# A nanobody against a glutaredoxin domain from Dasania marina

The nanobody covers a mixed surface on its target, a glutaredoxin domain-containing protein from Dasania marina. Aromatic side chains rise from the strands, polar and charged ones line a helical stretch alongside, and a loop near the N-terminus forms one edge.

Target sequence: MTRPFKNLTPGNKMTEISIYGRADCPFCVKAVTLSKAKGYDYTFFNIIENNLTMDDLKKIIGRDVSTVPQIYKDKDYIGGYSEFEKTEIDSNS

Starting nanobody: EVQLVESGGGLVQTGDSLRLSCAASGSSGGFAFMAWFRQAPGKQRELVARVILDGSTAYADFAKVRFTISRDTAKQTVYLQMSSLRPEDTAVYYCAVLIVPPQYWGQGTQVTVSS

Modelled complex:
């Protein structure tokens, strides 16, 4: 299982899609699979590798969330997999 | 855009101490997560320590006794105080920050510990 890490030095840049979750989470896997299928430029942030609990993730996100994945387009919060699945990304940029 | 400048690395001897610094810029709201990772030649990058916005810290097992992470919020700077250094601590040390999203990484600073 890989954590896609993008080092865009100098001046690090975020990928279009950011997915926060766990590698063993089925909906996290689905989010990554959807991103690959759609050709999105995405990054997966592994909360276990960063030693974060769900409570830590709530604090970081600033939202009362209880599940993974948590997904962003650029700086805009999308939500979980259900919301991501329904979101139109590439046509509105 | 976020920019990170690591400093404090260098060549030291077994038992020495070093303090790494990482100055972060490009966010007026601060950083929700600041961390140090390291990568030794031929090994995967590993978390050393992290601090989140409420001040709570966590450490990798190898770092719990010998290393201390801290931050200066006014300077948006994170530090790693490393004590009792050993040759196995030889690595490039990277700082990383998160503003949600995403995680941003510095260029790395080399720490070499001779016997």

The structures and the effects on binding are all computational predictions, not experimental measurements. Numbering is sequential along each chain, with no antibody scheme. CDR3 lies across the target's Ser18, Tyr20, Phe45 and Tyr72, while CDR1 and CDR2 meet its stretch from Asn50 to Ile60. Every substitution is in the nanobody, and each design is compared with its parent, the best design up to that point.

## 1. Arg50 to Lys

Arg50, in CDR2, forms a salt bridge with the target's Asp56, hydrogen-bonds to its Asn51 backbone and rests against its Leu52. Lysine is disfavored by the calculation, and no reliable binding mode emerges. It keeps the charge, but may bridge these partners less readily than a broad guanidinium group.

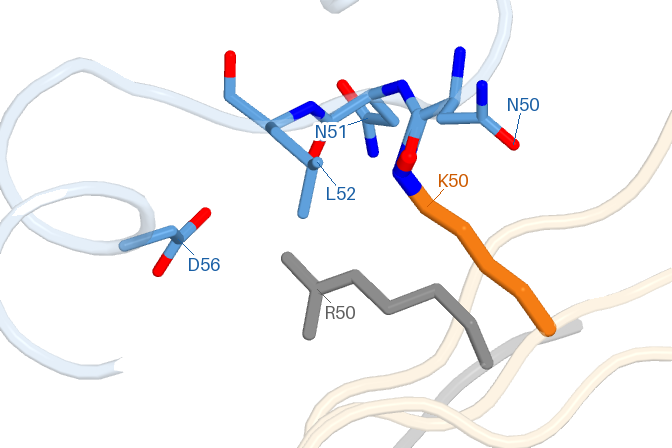
Arg50 to Lys, with the old side chain gray, the new one orange, and target Asn51, Leu52 and Asp56 blue. Only one of the repeated predictions is pictured each time, with dashes for its possible hydrogen bonds; some don't hold up in repeat predictions, and the text doesn't count them.

## 2. Leu53 to Gly and Pro101 to Thr

Leu53 in CDR2 grazes the target's Lys59, and Pro101 in CDR3 sits on its Ser18, Tyr20 and Tyr72. The pair is predicted to bind more weakly, with an uncertain placement. Either substitution could loosen its loop, but their effects cannot be separated.

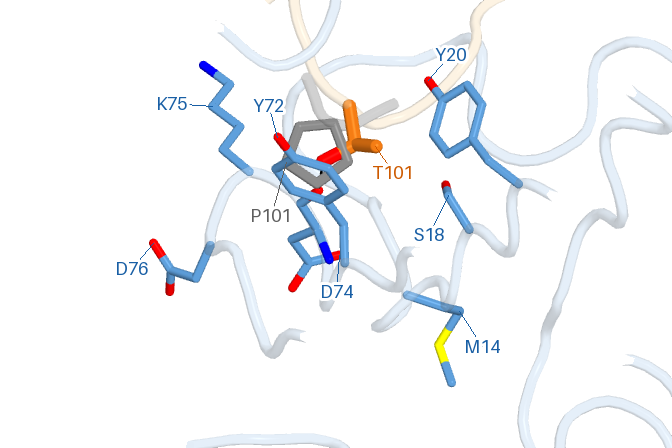
Pro101 to Thr, near target Ser18, Tyr20 and Tyr72.

## 3. Arg50 to Leu

Leucine replaces the arginine linking the target's Asn51 and Asp56. The calculation disfavors it and leaves the docking unresolved. A hydrocarbon side chain can supply neither polar interaction, which probably explains the loss.

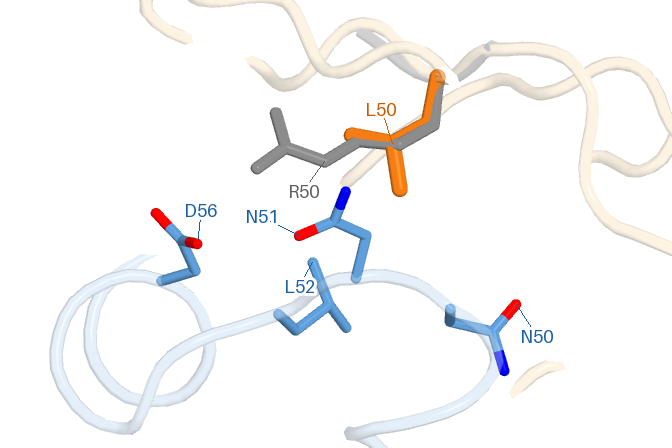
Arg50 to Leu, laid onto the parent's pose beside target Asn51, Leu52 and Asp56.

## 4. Ala32 to Ile

Ala32 in CDR1 touches the target's Ile60. Predicted binding is weaker with isoleucine, and the model finds no dependable pose. Branching so close to the backbone may be awkward here.

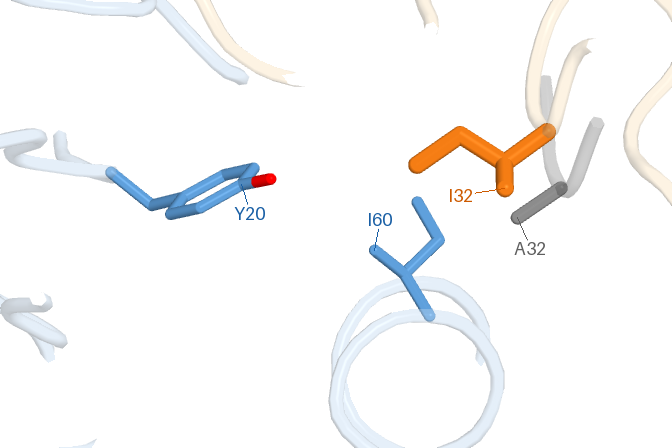
Ala32 to Ile, near target Tyr20 and Ile60.

## 5. Arg50 to Tyr

An aromatic ring takes the place of the arginine lying over target Leu52 and pairing with Asp56. This design is disfavored, with no trustworthy complex. Tyrosine can donate a hydrogen bond, but presumably cannot make up for the missing charge.

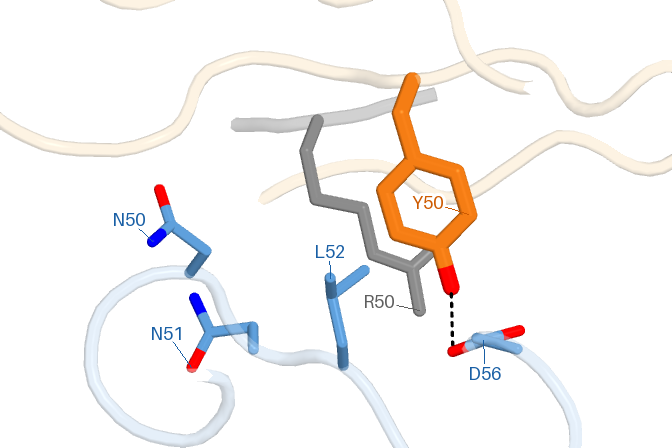
Arg50 to Tyr, beside target Asn51, Leu52 and Asp56.

## 6. Phe33 to Met and Leu53 to Val

Phe33 in CDR1 contacts the target's Asn50, Leu52 and Ile60, while Leu53 only brushes its Lys59. The design is predicted to bind much more tightly and becomes the parent.

Met33 keeps Asn50 and Leu52 and trades Ile60 for the target's Phe45, while Val53 settles against Lys59. A flexible methionine may fit between helix and sheet better than a rigid ring, and valine may suit the lysine's aliphatic stem. Neither can be credited alone.

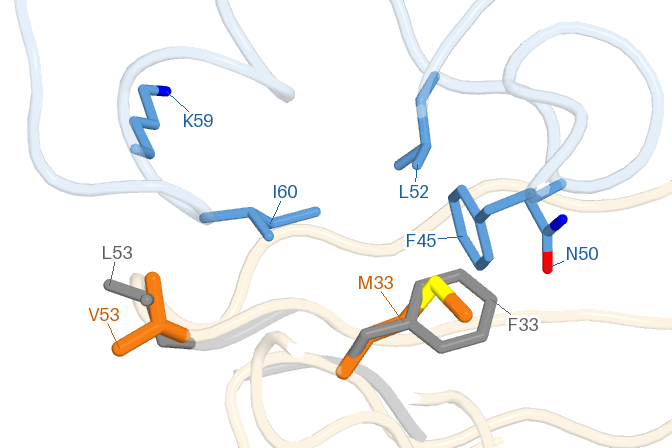
Phe33 to Met and Leu53 to Val, with target Phe45, Asn50, Leu52, Lys59 and Ile60.

## 7. Pro101 to Phe

In this parent, Pro101 touches the target's Ser18, Tyr72 and Asp74. Phenylalanine is disfavored by the calculation.

The ring gives up Asp74 and reaches the target's Tyr20 and Phe45. The binder's Val100 gains a backbone hydrogen bond to Tyr20, but both it and the binder's Ile52 leave target Ile60. Proline's hold on the loop shape may matter more than added aromatic contact.

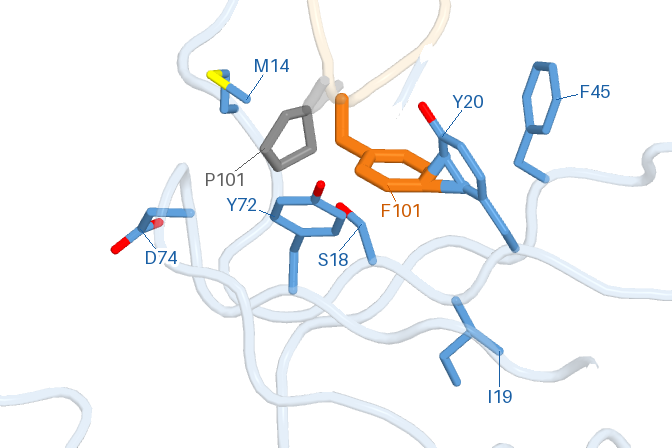
Pro101 to Phe, among target Ser18, Tyr20, Phe45 and Tyr72.

## 8. Tyr104 to Arg

Tyr104, at the end of CDR3, makes glancing contact with the target's Asn12. Arginine is predicted to bind more weakly. It finds no lasting partner, perhaps because this loop offers little to a long, positive side chain.

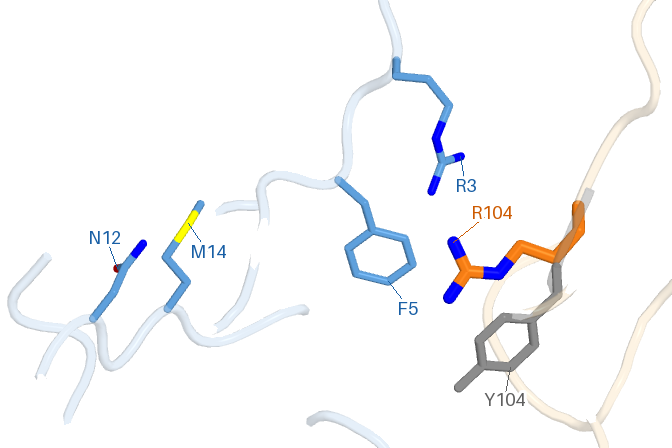
Tyr104 to Arg, near target Asn12 and Met14.

## 9. Arg50 to Met

Arg50 still engages the target's Asn51, Leu52 and Asp56 in this parent. The calculation strongly disfavors methionine and cannot place the nanobody with confidence. Mimicking arginine's flexible stem seems insufficient without its charged tip.

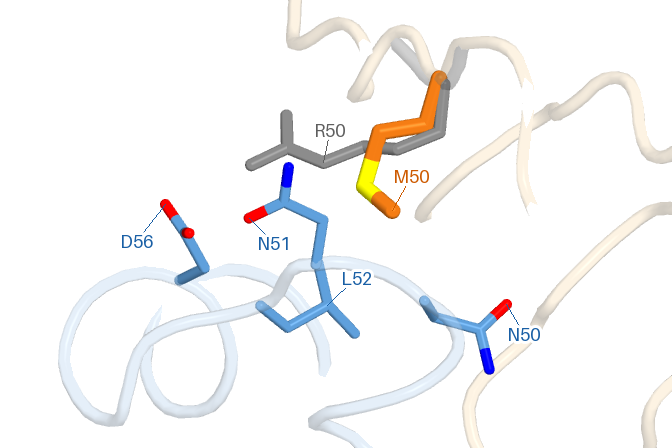
Arg50 to Met, laid onto the parent's pose beside target Asn51, Leu52 and Asp56.

## 10. Arg50 to Tyr

Tyrosine again replaces the partner of target Asp56, now alongside the binder's Met33 and Val53. Predicted binding is far weaker and the pose doubtful. Those two substitutions apparently do not make the salt bridge dispensable.

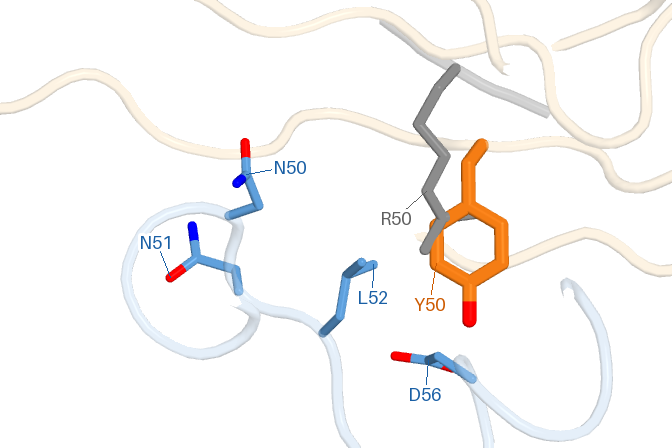
Arg50 to Tyr, with target Asn50, Asn51, Leu52 and Asp56.

## 11. Ile52 to Met

The binder's Ile52, in CDR2, lies against the target's Asp56 and Ile60. Methionine is strongly disfavored.

It keeps these contacts and adds target Leu52, while CDR3 gains contact with Ile60 and a hydrogen bond to Tyr20 on the target. However, the binder's Val53 and Asp54 no longer lie snugly against target Lys59. The compact isoleucine may be what seats CDR2 on this helix.

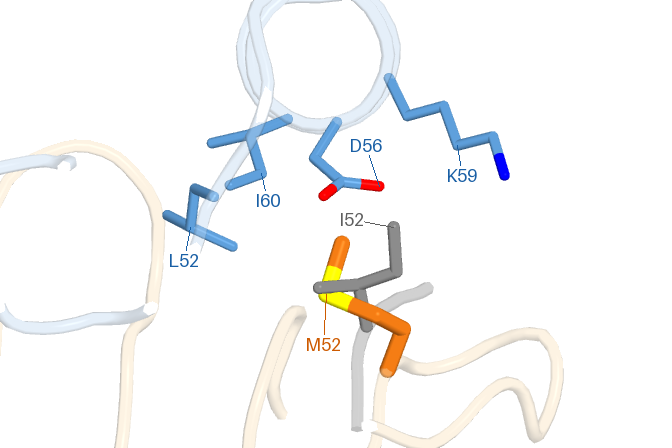
Binder Ile52 to Met, facing target Leu52, Asp56, Lys59 and Ile60.

## 12. Arg50 to Leu

Leucine is tried in the current parent, where Arg50 bonds to the target's Asn51 and Asp56. It is predicted to bind far more weakly, and the orientation is uncertain. As before, nonpolar bulk seems a poor exchange for those bonds.

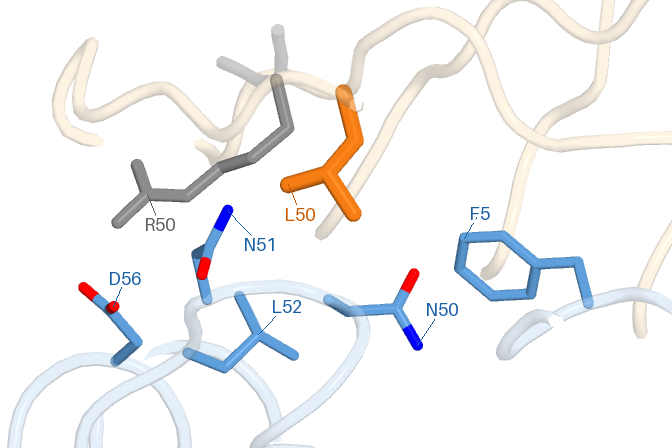
Arg50 to Leu, beside target Asn51, Leu52 and Asp56.

## 13. Arg50 to Ala

Alanine trims away the side chain spanning target Asn51, Leu52 and Asp56. The calculation disfavors this heavily and yields no credible pose. Since a methyl group is unlikely to clash, the lost arginine interactions are the likelier cause.

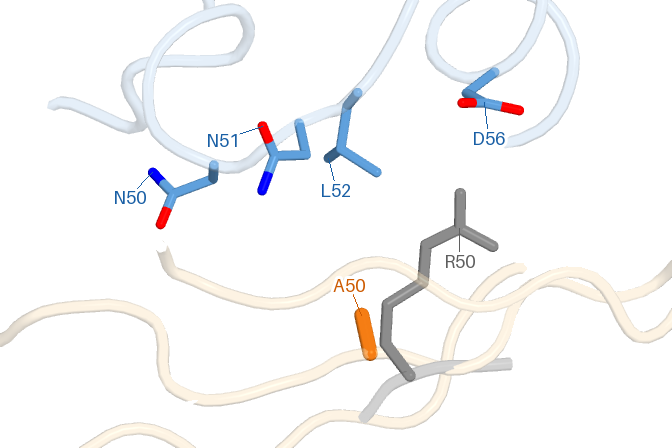
Arg50 to Ala, facing target Asn51, Leu52 and Asp56.

## 14. Tyr104 to Leu

Here leucine replaces the tyrosine that skims target Asn12. The design is favored by the calculation and becomes the parent.

Leu104 makes firmer contact with Asn12, and the binder's Leu98 now reaches target Ile60. A smaller, uncharged side chain may let CDR3 sit closer.

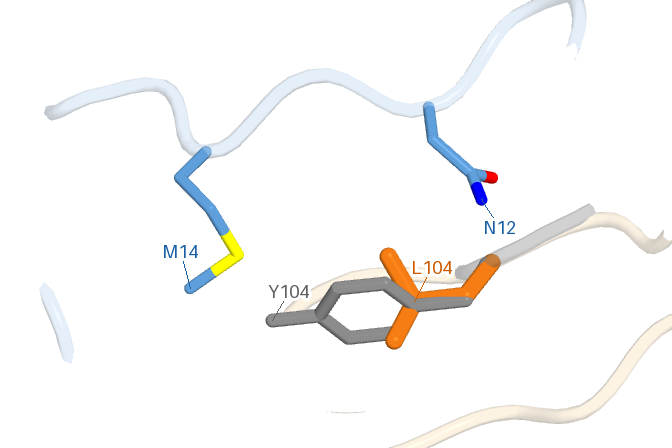
Tyr104 to Leu, beside target Asn12 and Met14.

## 15. Pro102 to Tyr

Pro102 in CDR3 rests on the target's Met14. With tyrosine, predicted binding is much tighter, and this design is carried forward as the parent.

Tyr102 keeps Met14 and adds the target's Lys75. The binder's Pro101 shifts from Asp74 to Lys75 and gains a backbone hydrogen bond to target Tyr20, which the binder's Val100 no longer touches. An aromatic ring suits the long stems of methionine and lysine, and the reseated loop probably contributes too.

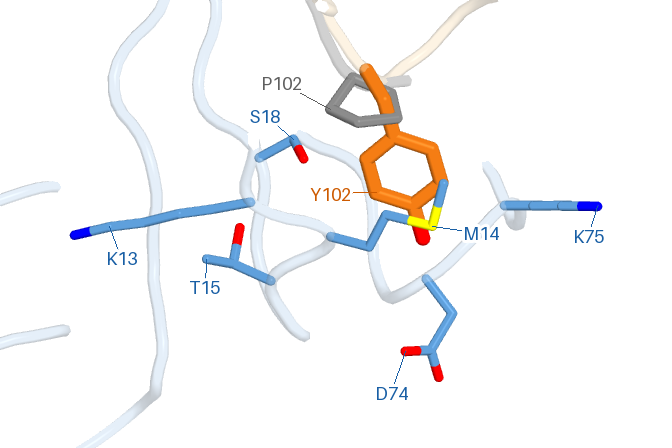
Pro102 to Tyr, near target Met14 and Lys75.

## 16. Arg50 to Lys and Tyr102 to Asn

Arg50 engages the target's Asn51, Leu52 and Asp56, and Tyr102 spans its Met14 and Lys75. Together, the substitutions are disfavored.

This time Lys50 retains both the salt bridge and the hydrogen bond, whereas Asn102 touches only Met14. Among other shifts, the binder's Met33 leaves target Phe45 and Leu52. The missing ring, the altered fit around position 50, or both could be responsible.

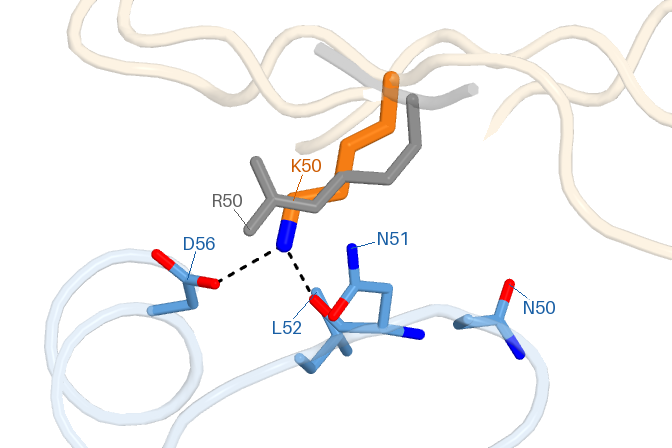
Arg50 to Lys, with target Asn51, Leu52 and Asp56.

## 17. Leu104 to Asn

Leu104 leans on the target's Asn12. Asparagine leaves predicted binding about the same, so the parent keeps leucine.

Asn104 holds the same contact, and the binder's Tyr102 gains a hydrogen bond to the backbone of target Thr15. Modest size and lack of charge appear to matter more here than hydrophobicity.

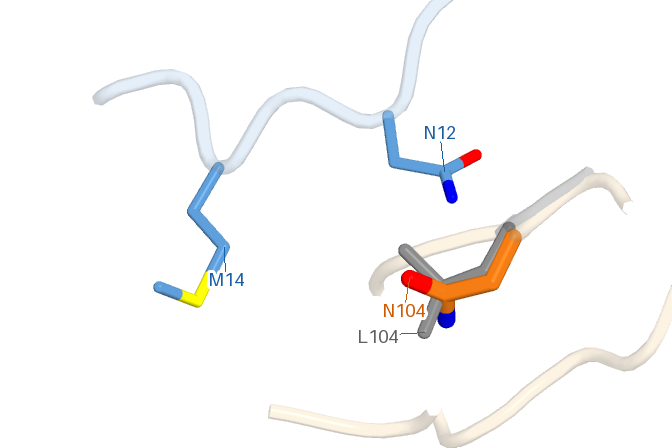
Leu104 to Asn, beside target Asn12 and Met14.

## 18. Leu98 to Phe

Leu98 in CDR3 nestles among the target's Tyr20, Phe45 and Ile60. Phenylalanine is predicted to bind more weakly.

It touches the same residues, but the binder's Met33 moves from Phe45 to Ile60. The larger ring may crowd methionine out of their shared hydrophobic patch.

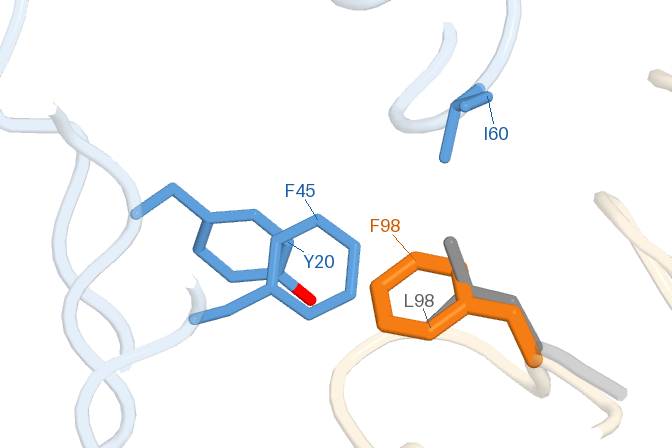
Leu98 to Phe, among target Tyr20, Phe45 and Ile60.

## 19. Ala32 to Arg

Ala32 still contacts only the target's Ile60. The calculation is essentially indifferent to arginine, and the parent stands.

Arg32 keeps that contact and hydrogen-bonds to the backbone of target Lys59 and Ile60, while the binder's Leu98 loses Ile60. These effects may cancel. Size alone seems not to explain the isoleucine result, although that design had a different parent.

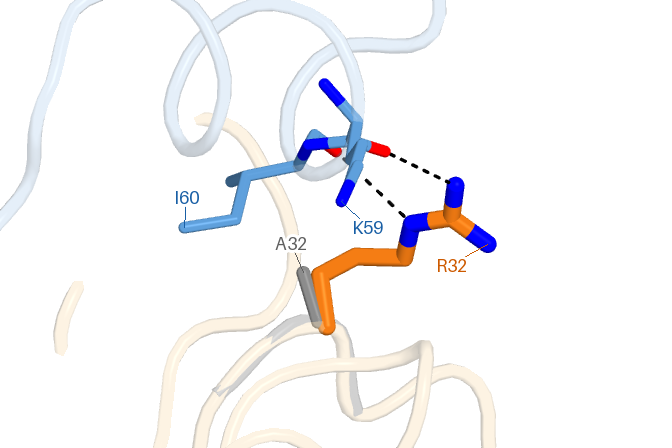
Ala32 to Arg, beside target Lys59 and Ile60.

## The resulting nanobody

Design 15 is the best overall, carrying Phe33 to Met, Leu53 to Val, Pro102 to Tyr and Tyr104 to Leu. It is predicted to bind much more tightly than the starting nanobody, with a confidently modelled interface.

Final sequence: EVQLVESGGGLVQTGDSLRLSCAASGSSGGFAMMAWFRQAPGKQRELVARVIVDGSTAYADFAKVRFTISRDTAKQTVYLQMSSLRPEDTAVYYCAVLIVPYQLWGQGTQVTVSS

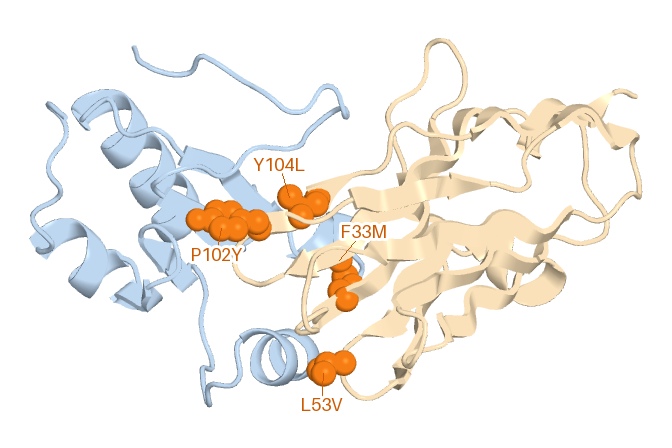
The final complex, with the target pale blue, the nanobody pale orange and the substituted side chains as orange spheres.

## What this target wants

On the helical side, the predictions favor arginine at binder position 50, joining the target's Asp56 and Asn51 backbone. Every uncharged replacement tried is disfavored, and lysine shows no advantage. Binder Ile52 is preferred to methionine, with Val53 and Asp54 against target Lys59 and the aspartate forming a salt bridge.

Over the target's Tyr20, Phe45, Leu52 and Ile60, the predictions favor the binder's nonaromatic Leu98 and Met33, the latter tested only together with Val53. They prefer proline at binder position 101, tyrosine at 102 against target Met14 and Lys75, and a modest, uncharged residue at 104 beside target Asn12.

The calculations argue against phenylalanine at binder positions 98 and 101, arginine at 104 and isoleucine at 32. New contacts alone do not ensure tighter predicted binding, since several designs gain them while giving up others nearby.